Shaping a minibinder against an NlpC/P60 protein

Our target is an NlpC/P60 domain-containing protein from Oceanospirillaceae, possibly just one domain of it.

The target sequence: MKKRYVCPRVCGVLLTLTVTLSACSNMVSVEQALGPSQAPAQPLTRAGQQQLDDVKATIYRQYRQWQGTGYAYGGIGKNGLDCSGLVYITYRDELGVSMPRTTAQQRFAGSPVRRDQLRAGDLVFFKTSYKSRHVGIYIEDKKFLHVSTSKGVMISRLDDYYWKDRFTQARRVIR

Our starting binder, a three-helix design of 63 residues: MSKEELIQELFDMMNDLMDKFPDEDLDNYLDPQQNKVYDMSMEEMEAFRKELLKIRAEQEAAQ

A model of the two together, with the target as the first chain:
């Protein structure tokens, strides 16, 4: 008989408050330093928006360089590339960030991101079968760059019938 | 602990369980929870954290 798991509900949990620290911003906006946050969904600063535009352009450039490169388990080159390998080389070569090599390790990178708050550079993870997980790099407009096992390096959409129900989590590495 | 920090911990715990303990029923339970964590209250997240610790203890005892 298969084991069943049920998510418990409990009342009366002690509330613990922690102050979040911003470690990446230097002198991005003086306006933000003077007062409390005014809205839950604050727009990015000018510098932050420019960074996201640069990351987006970088990912499209990566696509143009690598599109159609075939899938090969463990690959990081033009003779073959796997899904986490594309993440690895893109972050290393274009973004200057050392990423773990495997999909399993990459699922621990950065911080969790809600699906409706994705931005350029976020890692998107999928379950393609019981023991197969897949990773891509979010661009914009529900599009992500990845390595298809059948089609090689390509852009796909999160709302495609195949991908929409396979999404499991997202991770933000670029702050 | 902030809400964001607890969410981080829950994702890390779920990832660790699925990576260390190959179990189809566990994966089928945990994968949908990943999308639901963001809608949990602090109380619900703490209860889920305790459930994940219990699952880990059970999986470790079965090894």
């Amino acid at each position: 008989m298969k084991k069943r798991y049920v998510c418990p509900r409990v009342c009366g949990v002690l509330l613990t408050l922690t102050v979040t620290l911003s470690a990446c911003s230097n002198m991005v906006s003086v306006e933000q330093a003077l007062g409390p946050s005014q809205a839950p969904a604050q727009p990015l600063t000018r510098a932050g928006q420019q960074q996201l535009d640069d990351v987006k352009a970088t990912i499209y450039r990566q696509y143009r360089q690598w599109q159609g490169t075939g899938y090969a388990y463990g690959g990081i080159g033009k003779n073959g590339l796997d899904c986490s390998g594309l993440v690895y080389i893109t972050y290393r070569d274009e973004l200057g960030v050392s990423m773990p090599r495997t999909t399993a390790q990459q699922r621990f990178a950065g911080s969790p991101v809600r699906r409706d708050q994705l931005r350029a550079g976020d890692l998107v993870f999928f379950k393609t079968s019981y023991k197969s997980r897949h990773v891509g790099i979010y661009i914009e407009d529900k599009k992500f760059l990845h390595v298809s096992t059948s089609k090689g390096v390509m852009i796909s959409r999160l709302d495609d019938y195949y991908w929409k129900d396979r999404f499991t989590q997202a991770r933000r590495v670029i702050r | 602990m902030s809400k964001e920090e607890l969410i981080q911990e829950l994702f890390d715990m779920m990832n660790d369980l699925m990576d260390k303990f190959p179990d189809e029923d566990l994966d089928n339970y945990l994968d949908p929870q990943q999308n639901k964590v963001y809608d949990m209250s602090m109380e619900e997240m703490e209860a889920f954290r305790k459930e994940l610790l219990k699952i880990r203890a059970e999986q470790e005892a079965a090894q």

The site is rich in basic and aromatic residues. It includes the target's N-terminal loop around Tyr5, a helix carrying Arg107 and Phe108, a loop through Pro112 to Arg115, and stretches from Lys127 to Arg133 and Phe167 to Arg171.

Every structure and change in binding here is computed, not measured. Each mutant is built from, and compared with, the best design so far, which we call the parent.

1. We begin with the binder's Lys3 to Arg. Predicted verdict: an equivalent binder. Neither side chain makes lasting contact with the target from this spot in helix 1, and the charge is conserved.

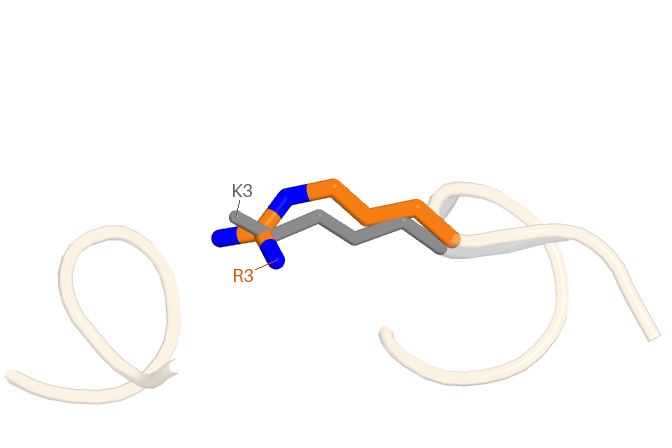
Lys3 to Arg, with the old side chain gray and the new one orange; target residues, blue in these close-ups, are too distant to appear. Each close-up shows one of several predicted models, with close polar atoms joined by dashes; only those that persist from model to model count as bonds in the text.

2. Predicted affinity after Asp19 to Met and Gln59 to Ser turns out about the same. In helix 1, Asp19 forms a salt bridge with the target's Arg107; in helix 3, Gln59 hydrogen-bonds to its Tyr5. Both look dispensable, though the mutant's placement is too uncertain to say what replaces them.

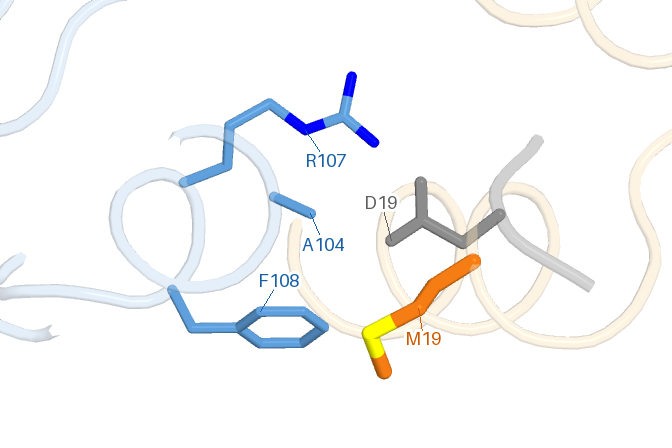
Asp19 to Met, with the target's Ala104, Arg107 and Phe108.

3. When it comes to Phe48 to Val, modelled binding stays roughly where it was. This helix 3 ring has no persistent target contact to lose, although the mutant cannot be positioned reliably.

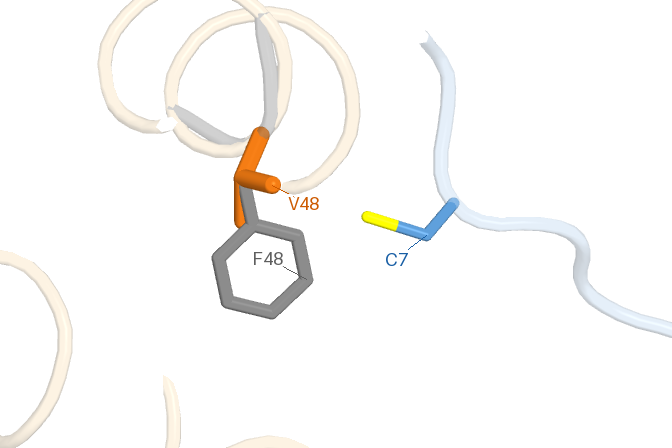
Phe48 to Val, overlaid on the parent's pose near the target's Cys7.

4. Next, Asn15 to His with Glu24 to Gly. Predicted verdict: an impaired binder. Asn15, in helix 1, hydrogen-bonds to the target's Arg107 and Gln169 and rests against Phe108. Glu24, in helix 2, lies against its Tyr130. A bulkier ring may spoil the first fit and glycine would strip the second, but the pose is uncertain and we cannot separate the swaps.

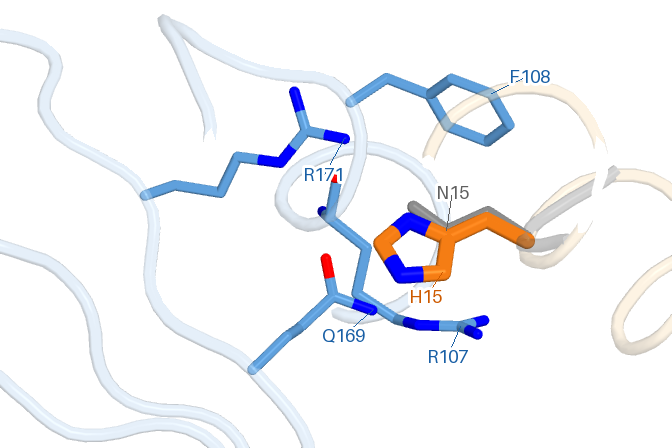
Asn15 to His, overlaid among the target's Arg107, Phe108, Gln169 and Arg171.

5. Affinity following Gln34 to Met and Tyr38 to Leu, both in helix 2, is predicted to be lower. Gln34 hydrogen-bonds to the target's Gln169, while Tyr38 bonds to the Val113 backbone and leans on Arg114. Both replacements lack those polar groups, and leucine also lacks the ring. No dependable pose tells us which matters.

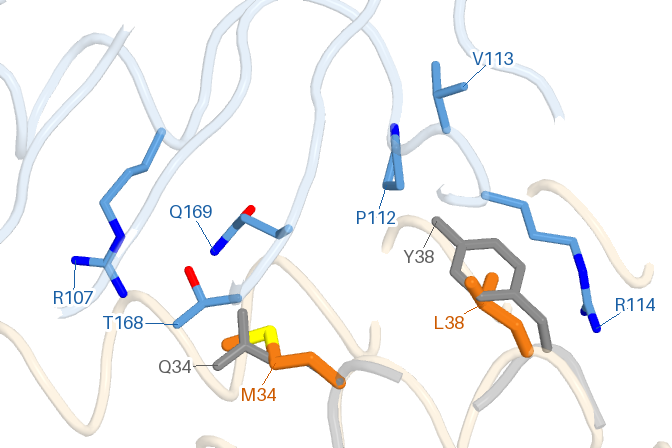
Gln34 to Met and Tyr38 to Leu, overlaid near the target's Pro112 to Arg114, Thr168 and Gln169.

6. Now, with Asp19 to Phe, computed binding gets worse. The salt bridge to the target's Arg107 must go, but mutant 2 tolerates that, so the rigid, bulky ring may be the trouble. The pose is too doubtful to confirm it.

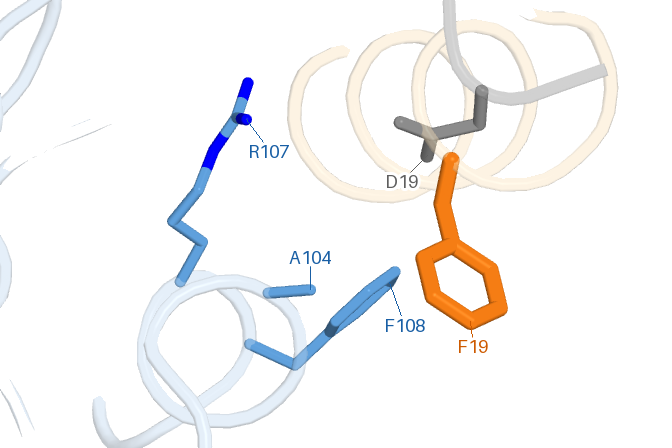
Asp19 to Phe, with the target's Ala104, Arg107 and Phe108.

7. Take Glu5 to Tyr with Glu43 to Asp. Predicted verdict: much the same binder. The pose moves, but these positions, in helices 1 and 3, engage the target neither before nor after.

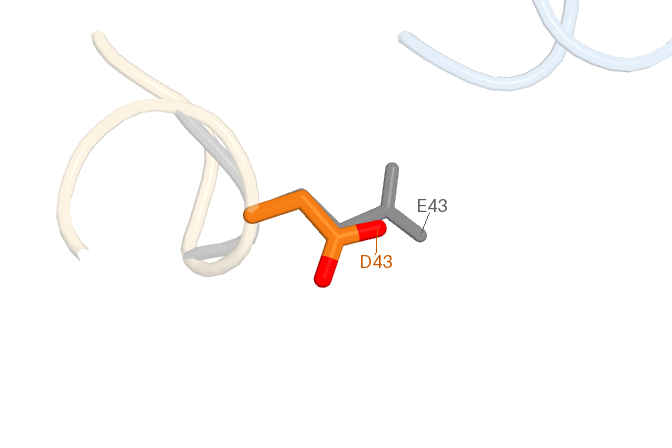
Glu43 to Asp, with no target residue near enough to draw.

8. Predicted affinity after Asn35 to Gln turns out far higher. From helix 2, asparagine only grazes the target's Phe167 and Thr168. In a shifted pose, glutamine hydrogen-bonds to the backbones of Arg115 and Thr168 and nestles against Phe167. One extra methylene apparently brings the amide within reach. This becomes the parent.

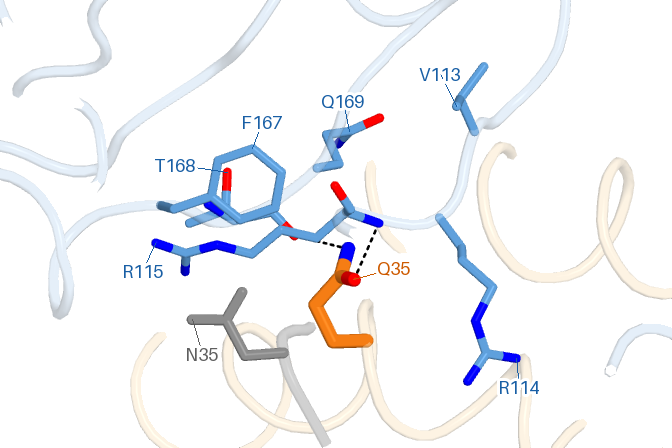
Asn35 to Gln, with the target's Arg115, Phe167 and Thr168.

9. As for Tyr38 to Phe, modelled binding gets much better. Losing the hydroxyl gives up the hydrogen bond to the target's Val113, but the ring now covers Pro112 as well as Val113 and Arg114, and the residue's backbone bonds to Arg114. A plain aromatic ring seems to sit better on this loop, even though the binder's Gln34 loses its bond to Gln169. We carry Phe38 forward.

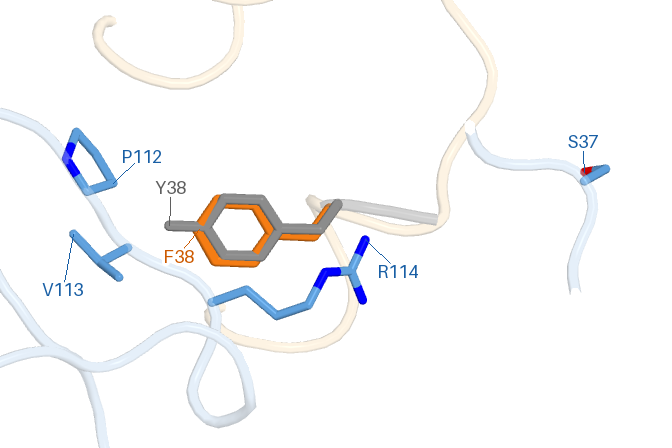
Tyr38 to Phe, with the target's Ser37, Pro112, Val113 and Arg114.

10. Here is Glu24 to Ile. Predicted verdict: a severely impaired binder. Glutamate lies along the target's Tyr130, and isoleucine loses that contact. The binder shifts, breaking Asp27's salt bridge to the target's Lys127 and Tyr29's hydrogen bonds to the backbone of its Val6 and Cys7.

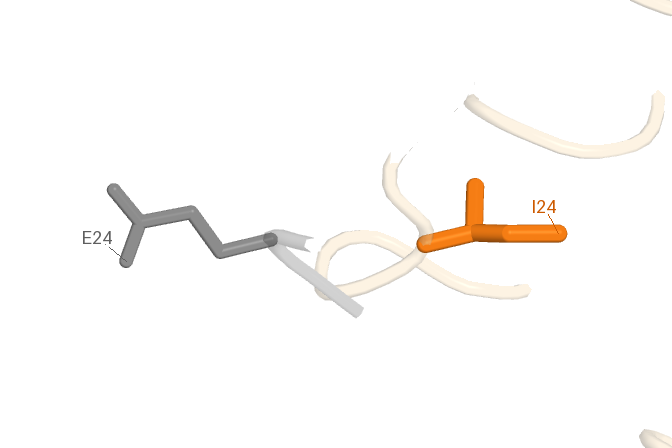
Glu24 to Ile, with no target residue in range.

11. Affinity following Glu24 to Arg is predicted to be essentially unchanged. Arginine keeps the contact with the target's Tyr130 despite the reversed charge. The position seems to want a long, flexible side chain, which neither isoleucine nor glycine supplies.

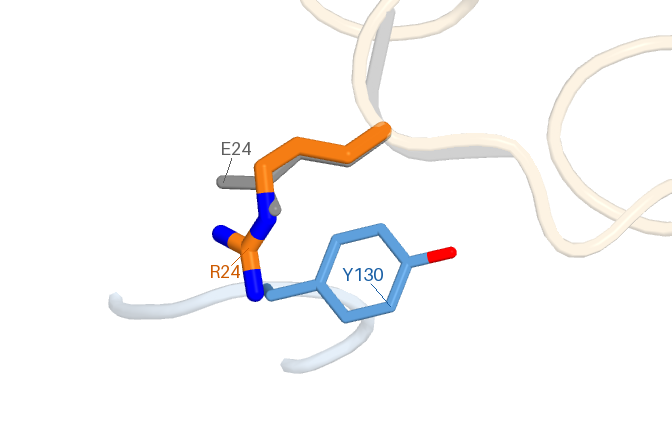
Glu24 to Arg, beside the target's Tyr130.

12. With Phe11 to Thr and Gln34 to Met, computed binding gets better. In helix 1, threonine gives up phenylalanine's contact with the target's Gln169, keeps Pro112 and adds a hydrogen bond to Arg171. Met34 rests on Gln169, as glutamine does. The binder's Asp16 and Gln35 gain contacts, while Asp23 and Ala47 lose theirs. Neither swap can claim the credit alone, and both enter the parent.

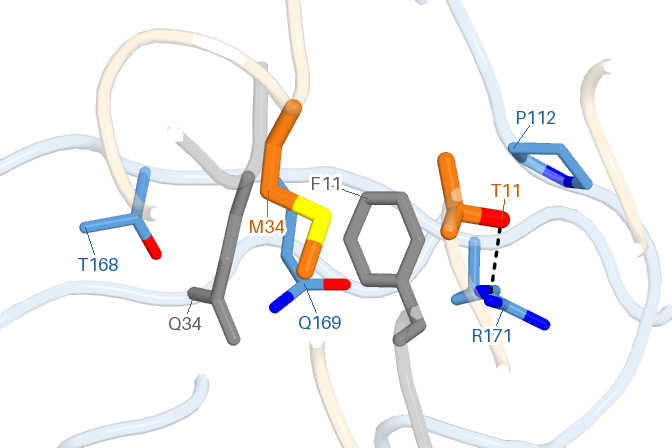
Phe11 to Thr and Gln34 to Met, with the target's Pro112, Thr168, Gln169 and Arg171.

13. Consider Asp27 to Ala, in helix 2. Predicted verdict: a comparable binder. Salt bridges to the target's Lys127 and Arg133 vanish, and alanine meets Tyr130 as the pose adjusts. Perhaps that compensates, or competition from water makes those bridges worth little.

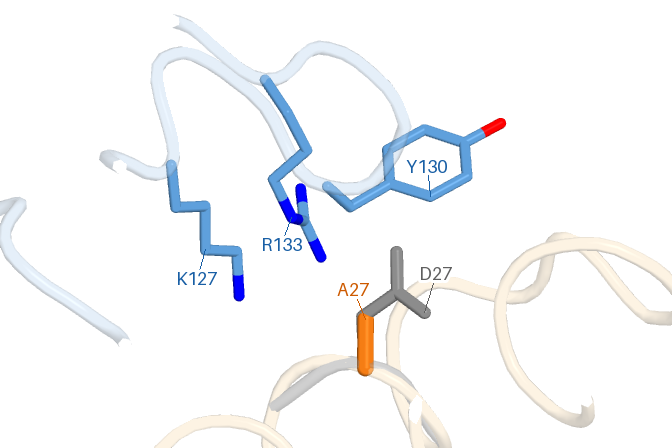
Asp27 to Ala, with the target's Lys127, Tyr130 and Arg133.

14. Predicted affinity after Thr11 to Asp turns out far lower. The hydrogen bond to the target's Arg171 becomes a salt bridge, yet the binder's Ile7, Gln8 and Asp12 lose contacts with Pro112, Gly110 and Phe108, respectively. Asp12 already pairs with Arg171, so a second charge, tucked against proline, may cost more than it returns.

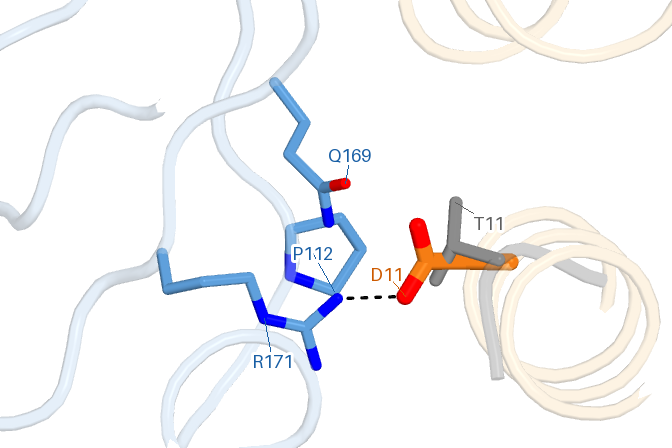
Thr11 to Asp, with the target's Pro112, Gln169 and Arg171.

15. When it comes to Asn15 to Thr with Leu26 to Trp, modelled binding gets worse. Threonine keeps the hydrogen bond to the target's Gln169 but misses the Arg107 backbone. In helix 2, tryptophan loses leucine's hold on the target's Tyr5. The pose moves, and the binder's Thr11, Asp19 and Tyr29 also shed contacts. Either swap could be responsible.

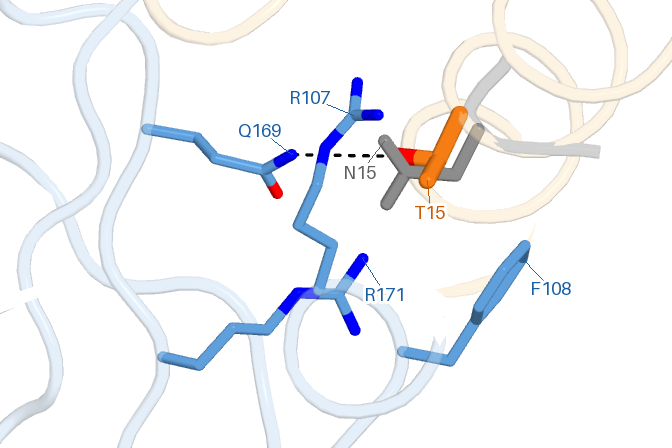
Asn15 to Thr, with the target's Arg107, Phe108, Gln169 and Arg171.

16. Now Asp25 to Val. Predicted verdict: a greatly impaired binder. Aspartate sits against the target's Tyr5, early in helix 2, where an acid could stabilize the helix and complement the target's basic N-terminus. Valine would do neither, but with no trustworthy pose, that remains conjecture.

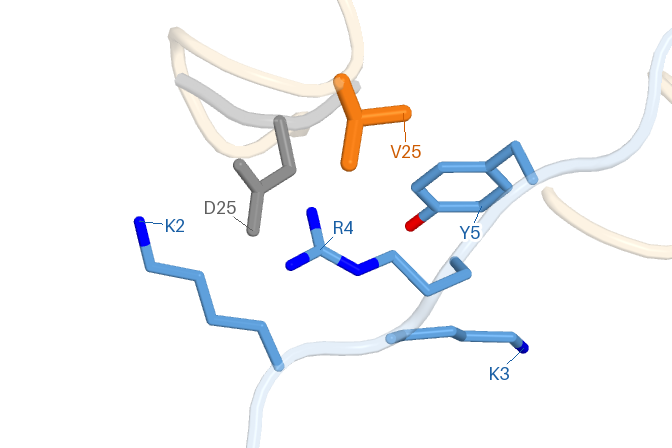
Asp25 to Val, overlaid beside the target's Lys2, Lys3, Arg4 and Tyr5.

17. Affinity following Met18 to Gln, in helix 1, is predicted to be about level. Methionine just brushes the target's Arg133, whereas glutamine hydrogen-bonds to Arg107. However, the binder shifts, and its Leu26 and Tyr29 leave the target's Tyr5, plausibly cancelling the gain.

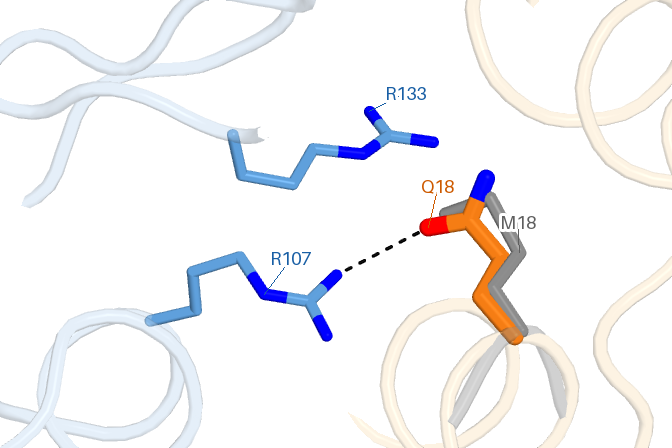
Met18 to Gln, with the target's Arg107 and Arg133.

18. With Glu51 to Ile, in helix 3, computed binding stays about where it was. Glutamate scarcely reaches the target's Val6, and isoleucine finds no regular partner. The binder's Tyr29 loses its packing against Cys7 at little apparent cost.

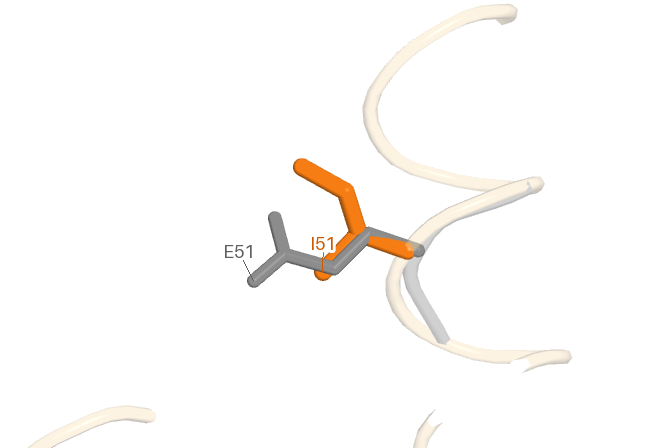
Glu51 to Ile, with no target residue close by.

19. Take Glu43 to Gln with Glu51 to Ser. Predicted verdict: an equivalent binder. Position 43 stays clear of the target. Ser51 touches its Pro8, and the binder's Asp23 and Asp25 gain hydrogen bonds to the N-terminal loop. The contacts do not explain why this brings no benefit.

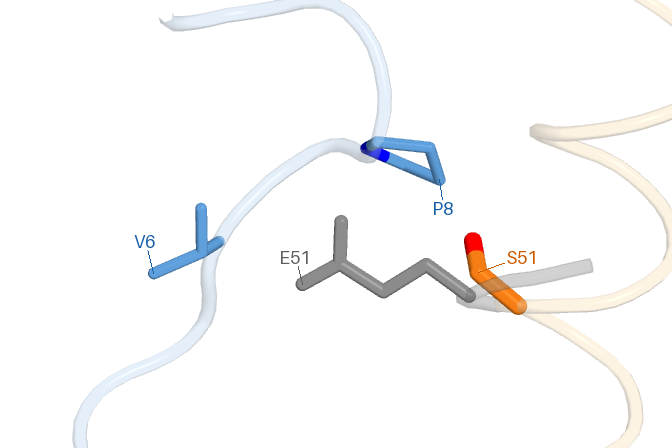
Glu51 to Ser, with the target's Val6 and Pro8.

The best design is mutant 12, which carries Phe11 to Thr, Gln34 to Met, Asn35 to Gln and Tyr38 to Phe. It has a confidently modelled interface and is predicted to bind far better than our starting design.

Its sequence: MSKEELIQELTDMMNDLMDKFPDEDLDNYLDPQMQKVFDMSMEEMEAFRKELLKIRAEQEAAQ

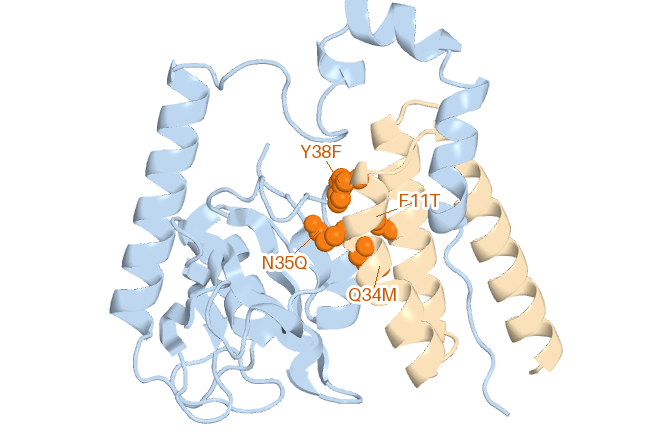
The final complex, with the target pale blue, the binder pale orange and the changed side chains as orange spheres.

So what does this target want? The predictions favor, above all, a close fit between helix 2 and the target's Pro112 to Arg115 loop: glutamine at binder position 35 to reach the backbone, and phenylalanine at 38 to cover the surface. They also favor Thr11, between the target's Pro112 and Arg171, together with Met34 against its Gln169.

Around that core, they support keeping Asp25 by the target's Tyr5 and a long, flexible side chain at 24 against its Tyr130. Asn15 and Leu26 look worth keeping too, though each is changed only alongside another swap. The helix 3 positions we sample appear forgiving, as does the loss of Asp27's salt bridges.

The models disfavor aspartate at 11, phenylalanine at 19, isoleucine at 24 and valine at 25. Basic as this site is, they reward fit more consistently than charge pairing, and a new contact is worth little if it dislodges its neighbors.